Student: A lone tryptophan stands on a loop of the target site, near a row of strands bearing acidic and aromatic side chains. The protein is a ribosomal-protein-alanine N-acetyltransferase from Alphaproteobacteria.

The target sequence is MSFWWFWTQPPVVEEALDEDLPKIADIHSASFKHSWNTQELARMKAQDGTIFLVARRASPYGTRAPLGFLVLRMAADEAEVITVAVSPRQRGRGIGKKLMEAGLRRLYRERCKHLFLEVDAANETAVLLYRSLGFKEVGQRKGYYSASGGDGTALVMRIDLR

The starting minibinder, 82 residues long, is ELEVEVEAVRIDITLDETEESALERVREWLRENGYDPERARIKLADLGRSPYTGGPRWMVPVRVDGKRILFLIRAIPEEDLQ

The two are predicted to dock like this:
């Protein structure tokens, strides 16, 4: 295999391996204020109902490092996006969309009925992506709780799966 | 399968709360809204620490009286509860 495979190999989405977790921790820490370390990621990956996906470029020479990742959690027939992140140098290349599309296909195969997520309303790029995938804002839906005060700018979004 | 309305209910709690206290908050909400928690199927899933607050997060799907209610529970710092 020659060196052109870098730009002729589109990213693929697949299950995360344990050896991916250090790089996933790096991506998470570059993306979020409160990041998870490798041990926390391993505990999460081991929990029943957790779907842990990575995006990477295919290679005939071995497994490439993740470009981004997605973690979903199912309970009953509901699921939530725990986190999704793309390495800063890889953003703007549709990797987040590919991760989400693969996650949706996986949840459909698992017979999950709804996928929820929470997103800062000010994160316009993420909100537009989720709307393009078919997510809708849901009410009391909109997560503004009667029992306690909270940040009213967070959106709760849902997509219905068949 | 029957079509069921799913309501999403956000509950903010303090950082020192546990899974058991989170479940009790769900039961309290159910009682306050005319449901009997003893007749509900309640499941809880740990979503790991929030990347924004560092606090625990839970997803609690509930089936009660033919309805589906999804509780989204977030622990936030006490200073942000103002």
């Amino acid at each position: 295999m020659s060196f052109w495979w870098f730009w002729t190999q589109p990213p693929v989405v697949e299950e995360a391996l344990d050896e991916d977790l250090p790089k996933i921790a790096d991506i998470h820490s570059a993306s979020f204020k409160h990041s998870w370390n490798t041990q926390e990621l391993a505990r999460m990956k081991a929990q029943d109902g957790t779907i842990f996906l990575v995006a990477r470029r295919a290679s005939p020479y071995g497994t490439r490092a993740p470009l981004g990742f997605l973690v979903l959690r199912m309970a009953a027939d509901e699921a939530e996006v725990i986190t999704v992140a793309v390495s800063p140098r890889q953003r703007g290349r549709g990797i987040g969309k590919k991760l989400m599309e693969a996650g949706l296909r996986r949840l459909y195969r698992e017979r999950c009925k709804h996928l929820f997520l929470e997103v800062d309303a000010a994160n316009e790029t993420a909100v537009l992506l989720y709307r393009s995938l078919g997510f809708k804002e849901v009410g009391q839906r909109k997560g503004y709780y009667s029992a306690s005060g909270g940040d009213g700018t967070a959106l709760v979004m849902r997509i219905d799966l068949r | 399968e029957l079509e069921v309305e799913v309501e999403a209910v956000r509950i903010d709690i303090t950082l020192d709360e546990t899974e058991e206290s989170a479940l009790e908050r769900v039961r309290e909400w159910l009682r306050e809204n005319g449901y009997d928690p003893e007749r509900a199927r309640i499941k809880l899933a740990d979503l790991g620490r929030s990347p924004y607050t560092g606090g625990p997060r839970w997803m609690v799907p509930v089936r009660v009286d033919g309805k589906r209610i999804l509780f989204l529970i977030r622990a936030i710092p006490e200073e942000d509860l103002q």

How should I read what follows?

Tutor: That tryptophan is the target's Trp36. All structures and changes in binding here come from computation, and none is an experimental observation. Each mutant carries edits to the binder and is compared with the incumbent, the best design so far.

Student: What happens with Gly48→Ser, Met59→Ser, Leu70→Phe and Leu81→Phe?

Tutor: The set is predicted to be very harmful, leaving no reliable binding arrangement. In the incumbent, Met59 lies against the target's Ala75, Ala79 and Glu80, and Leu70 against its Phe116. Gly48 only grazes the target, and Leu81 makes no lasting contact. Serine may cover too little and phenylalanine may crowd its neighbours, but the blame cannot be divided.

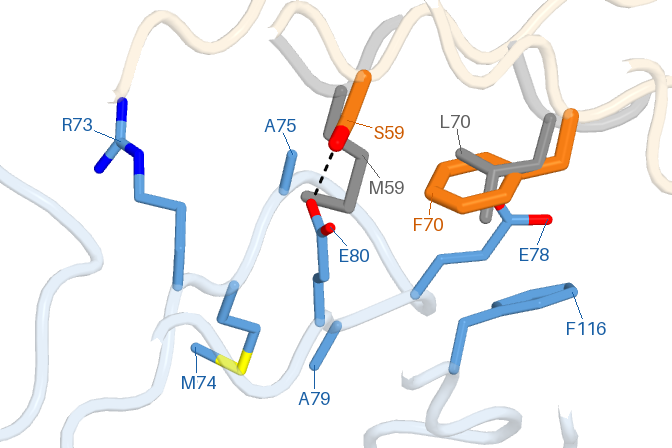
Met59→Ser and Leu70→Phe near the target's Ala75, Glu80 and Phe116, with old side chains gray, new ones orange and target residues blue. Throughout, dashed lines are the polar contacts of just the one model drawn; the description keeps to bonds found in a majority of the models.

Student: And Tyr52→Gln with Arg74→Val?

Tutor: This pair is also predicted to be very harmful, and the binder cannot be placed with confidence. The incumbent's Tyr52 rests its ring on the target's Phe32, while its Arg74 forms salt bridges with the target's Glu80 and Glu118. The mutant gives up both the ring and the charge, and either might matter.

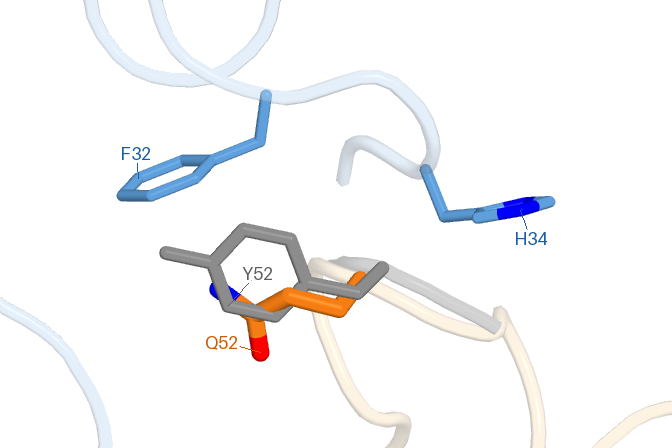
Tyr52→Gln beside the target's Phe32 and His34.

Student: How about Glu7→His and Pro51→Leu?

Tutor: Together they are predicted to be severely harmful, with no dependable complex. Glu7 has no stable partner, but Pro51 touches the target's Phe32 and shares a backbone hydrogen bond with its His34. That makes the binder's loop the likelier suspect, though Glu7 could matter to the fold.

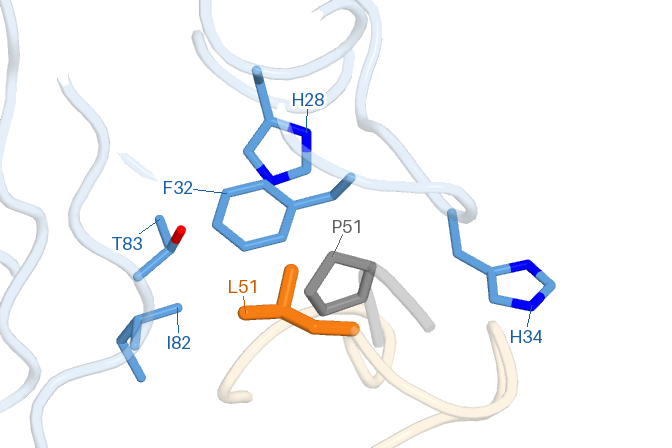
Pro51→Leu among the target's His28, Phe32 and His34.

Student: What do Leu47→Phe and Leu72→Asp do?

Tutor: They are predicted to be very harmful, and the docking becomes uncertain. Leu47 sits among the target's Arg73, Glu80 and Ile82, where a ring may not fit. Leu72 touches the target's Val156, a nonpolar surface that would offer a charged aspartate little.

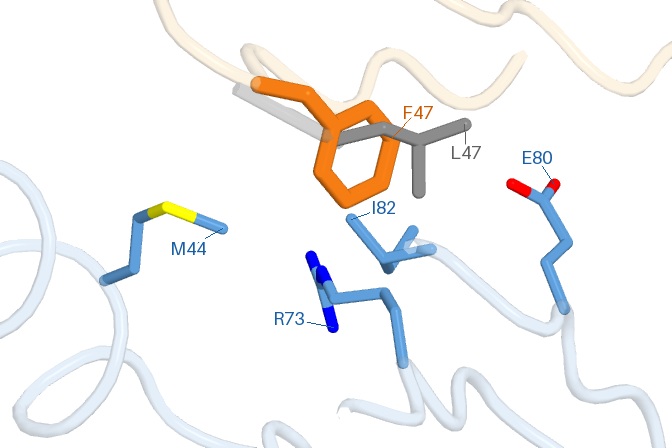
Leu47→Phe against the target's Arg73, Glu80 and Ile82.

Student: Suppose we take Glu5→Ala, Leu47→Lys, Tyr52→Asn and Arg63→Phe.

Tutor: That combination is predicted to be highly harmful, again without a trustworthy placement. Glu5 has no regular contact to lose. However, Lys47 would bring positive charge near the target's Arg73, Asn52 has no ring for its Phe32, and Phe63 cannot keep the salt bridge to its Asp77. None is tested separately.

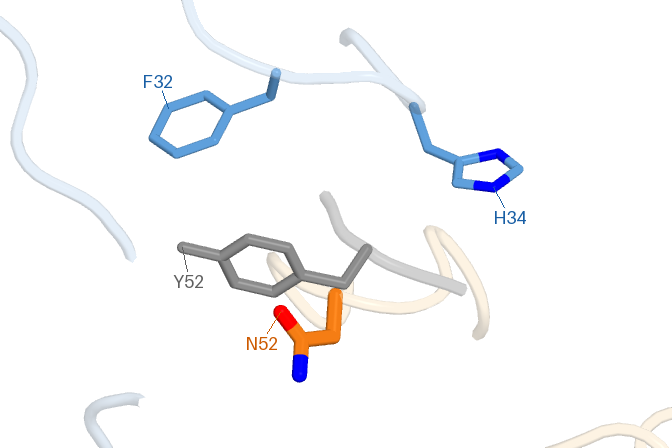
Tyr52→Asn, laid onto the earlier design's pose, near the target's Phe32 and His34.

Student: What about Glu5→Leu with Leu70→Val?

Tutor: This mutant is predicted to be helpful and becomes the incumbent. Val70 keeps the contact with the target's Phe116 and adds one with Glu78, while position 5 still has no consistent partner. Some contacts disappear, including those of the binder's Val6 with the target's Phe116 and Arg158. Perhaps a compact side chain at 70 lets the strands settle better, which would fit the poor showing of the Phe70 mutant.

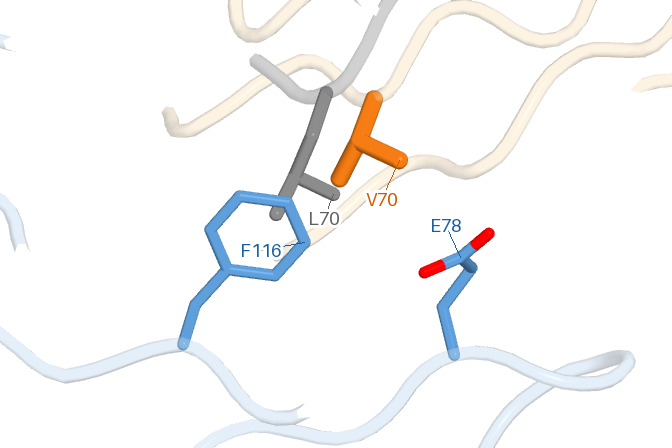
Leu70→Val beside the target's Glu78 and Phe116.

Student: From that incumbent, what comes of Arg49→Ala and Arg74→Lys?

Tutor: The pair is predicted to be harmful. Ala49 keeps the backbone hydrogen bond to the target's Trp36, but loses arginine's packing on that ring, its hydrogen bond to the Ser35 backbone and its salt bridge with Glu40. Lys74 preserves the salt bridges to the target's Glu80 and Glu118, so I suspect position 49.

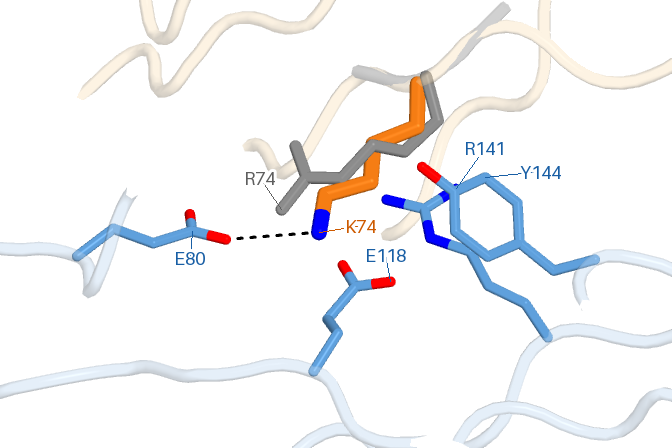
Arg74→Lys among the target's Glu80, Glu118, Arg141 and Tyr144.

Student: And Ser50→Asn with Pro51→Leu?

Tutor: These edits are predicted to be very harmful. Ser50 hydrogen-bonds to the target's Tyr144, which Asn50 merely brushes. Leu51 retains proline's contacts and also reaches the target's Trp36, but the binder's Arg49 loses its backbone hydrogen bond to that tryptophan. The extra packing may come at the expense of polar bonds around the loop.

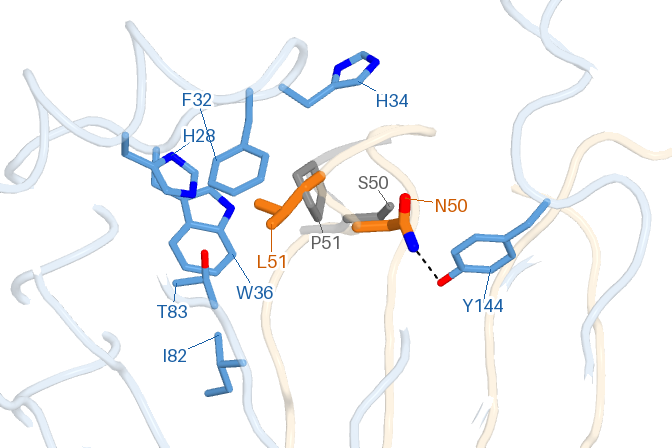
Ser50→Asn and Pro51→Leu near the target's Phe32, His34, Trp36 and Tyr144.

Student: How do Arg10→Trp and Pro61→Phe fare?

Tutor: They are predicted to be strongly harmful. Trp10 trades a hydrogen bond to the target's Gln140 backbone for broad contact with Gly139, Gln140, Arg141, Tyr144 and Val156. Phe61 touches the target's Ala75 and Glu78, as proline does. Nearby, the binder's Met59 shifts from the target's Glu78 and Ala79 to Glu80. The rings may disturb the fit, but the contacts do not explain so large a drop.

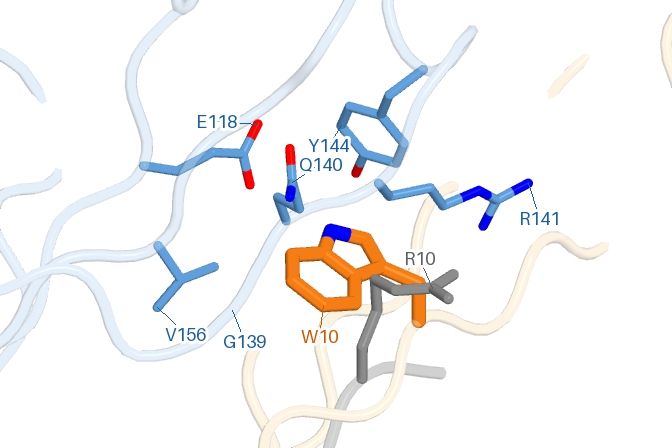
Arg10→Trp beside the target's Gln140, Arg141, Tyr144 and Val156.

Student: What is the result of Leu47→Ile and Gly54→Asn?

Tutor: The mutant is predicted to be harmful, for no reason evident in its contacts. Ile47 meets the same target residues as leucine, Asn54 leans more fully on the target's His34, and other contacts appear. Isoleucine's different branching or the loss of glycine's backbone freedom could be responsible.

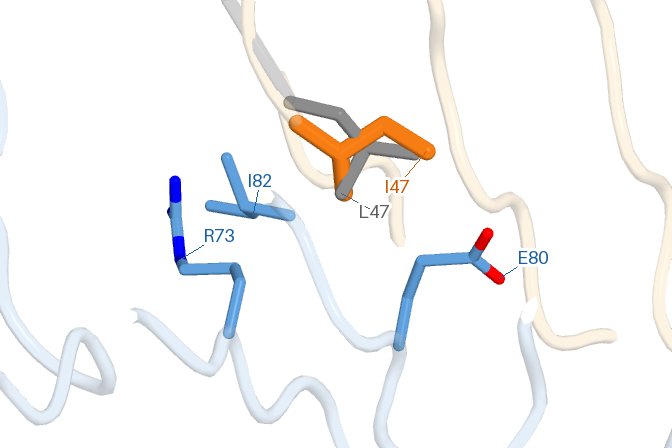
Leu47→Ile against the target's Arg73, Glu80 and Ile82.

Student: Consider Lys43→Leu, Pro51→Glu, Pro61→Lys and Glu79→Ala.

Tutor: As a group they are predicted to be very harmful, and no convincing complex emerges. Lys43 hardly reaches the target and Glu79 has no lasting partner. The prolines are more involved, Pro51 with the target's Phe32 and His34, and Pro61 with its Ala75 and Glu78. Charged replacements may be awkward in those close quarters.

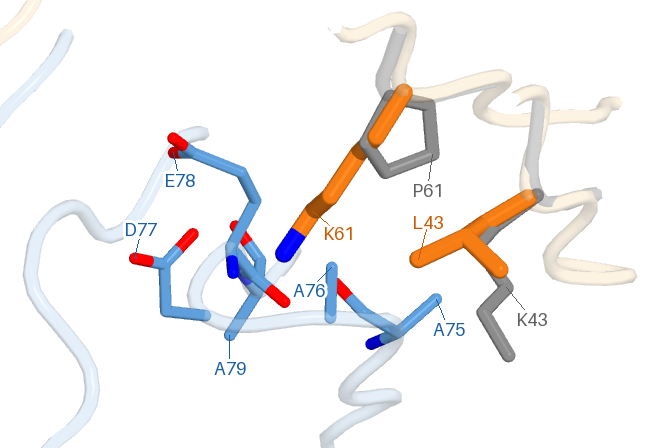
Pro61→Lys and Lys43→Leu, laid onto the earlier design's pose, near the target's Ala75, Ala76 and Glu78.

Student: What about Gly54→Gln with Arg68→Asn?

Tutor: This pair is predicted to be severely harmful, leaving the binder's position unresolved. Arg68 forms a salt bridge with the target's Asp77, despite the like charge of its Lys113 nearby. A short, neutral asparagine cannot supply that bridge. Gly54, which skims the target's His34, is again replaced in a losing mutant, so it may matter too.

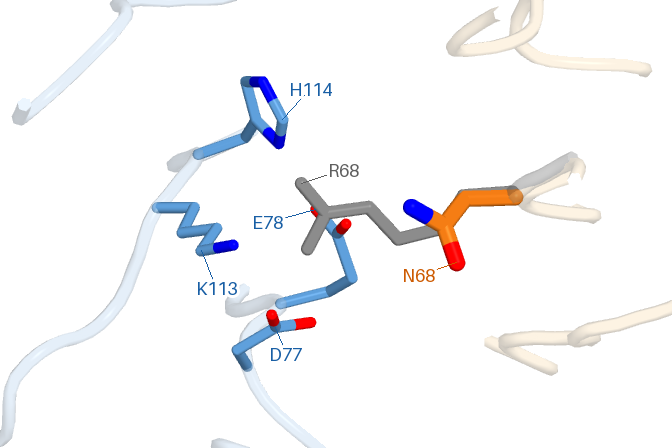
Arg68→Asn, laid onto the earlier design's pose, near the target's Asp77, Glu78 and Lys113.

Student: And Met59→Phe with Arg74→Val?

Tutor: These are predicted to be harmful. Phe59 extends methionine's contacts to the target's Glu80 and Phe116. Val74, though, loses the salt bridges to the target's Glu80 and Glu118 and the packing on Arg141, and only just reaches Tyr144. Valine may be too short to replace what it removes.

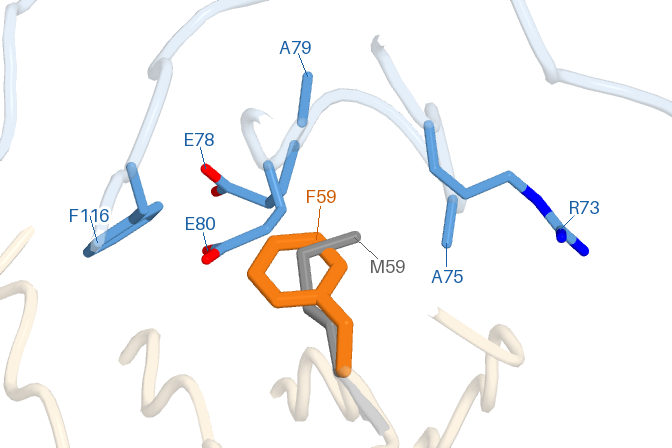
Met59→Phe near the target's Glu78, Ala79, Glu80 and Phe116.

Student: What happens with Arg10→Leu, Lys43→Thr, Pro51→Gln and Arg74→Ile?

Tutor: The combination is predicted to be helpful, and this mutant takes over as incumbent. Gln51 keeps the contacts with the target's Phe32 and His34 and adds hydrogen bonds to His28 and Thr83. A neutral amide may suit that spot better than leucine or glutamate. Leu10 gives up the hydrogen bond to the target's Gln140 but packs along Gly139 to Arg141 and on Val156, with less bulk than tryptophan. Thr43 remains peripheral.

Ile74 loses arginine's salt bridges yet, unlike valine, still packs on the target's Arg141 and Tyr144. The binder's Arg57 now pairs with the target's Glu80. Removing positive charges near the target's Arg141 may also help, though no single edit can take the credit.

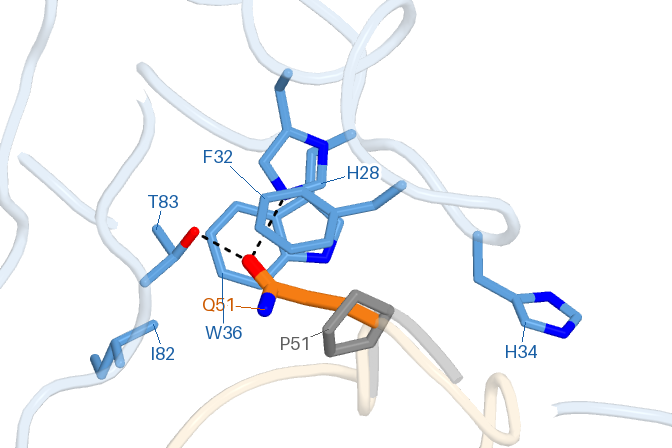
Pro51→Gln among the target's His28, Phe32, His34 and Thr83.

Student: Building on that, what do Ala8→Val and Arg63→Gly do?

Tutor: They are predicted to be helpful, and both are kept. Val8 offers the target's Phe116 more nonpolar surface than alanine does. Gly63 gives up the salt bridge to the target's Asp77, but the binder's Arg68 gains a hydrogen bond to the target's Ala76 backbone and packs on Glu78, perhaps because it has more room. The target's Tyr144 gains contact with the binder's Asp12 while losing Thr53 and Ile74.

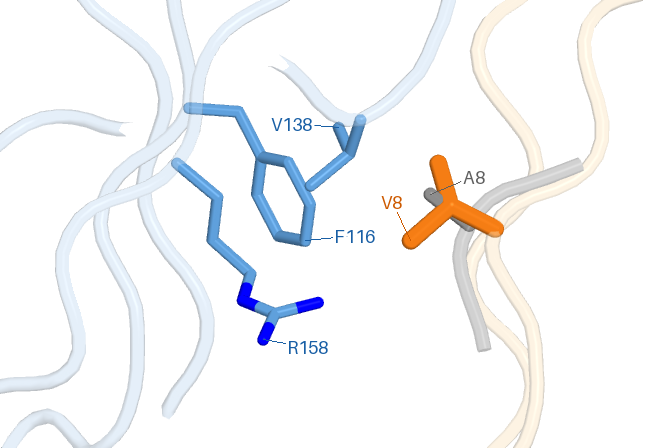
Ala8→Val near the target's Phe116, Val138 and Arg158.

Student: Which design is best overall?

Tutor: That last incumbent, which is predicted to bind far better than the start and has a confidently modelled interface. It carries Glu5→Leu, Ala8→Val, Arg10→Leu, Lys43→Thr, Pro51→Gln, Arg63→Gly, Leu70→Val and Arg74→Ile.

Its sequence is ELEVLVEVVLIDITLDETEESALERVREWLRENGYDPERARITLADLGRSQYTGGPRWMVPVGVDGKRIVFLIIAIPEEDLQ

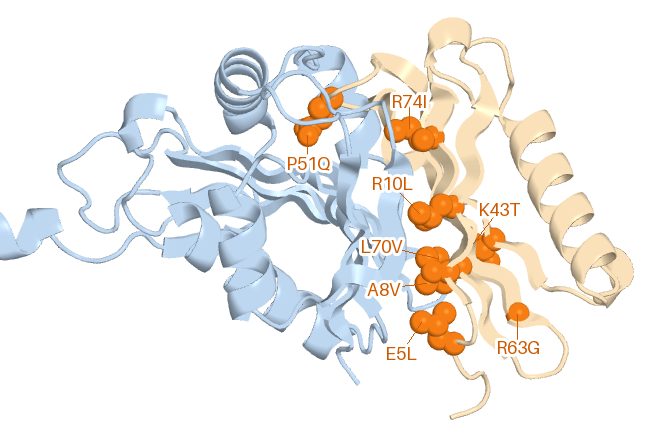
The whole final complex, with the target pale blue, the binder pale orange and side chains that differ from the start as orange spheres.

Student: So what does this target want from a binder?

Tutor: The predictions favor modest nonpolar side chains across the target's strands: valines at binder positions 8 and 70 on Phe116, Leu10 by Val156, Ile74 on Arg141, and Leu47 by Arg73 and Ile82. They favor polar groups with definite partners: Gln51 for the target's His28 and Thr83, Arg49 for its Trp36 and Glu40, Arg57 for its Glu80, and Arg68 for its Asp77 and Glu78. The binder's Tyr52, Gly54, Met59 and Pro61 seem worth keeping.

They disfavor new aromatic rings at 10, 47, 59, 61 and 70, new charges at 47, 51, 61 and 72, and shortening Arg49 or Arg68. Salt bridges from 63 and 74 appear dispensable when other contacts compensate. Since every mutant combines edits, each preference for a single position remains an inference.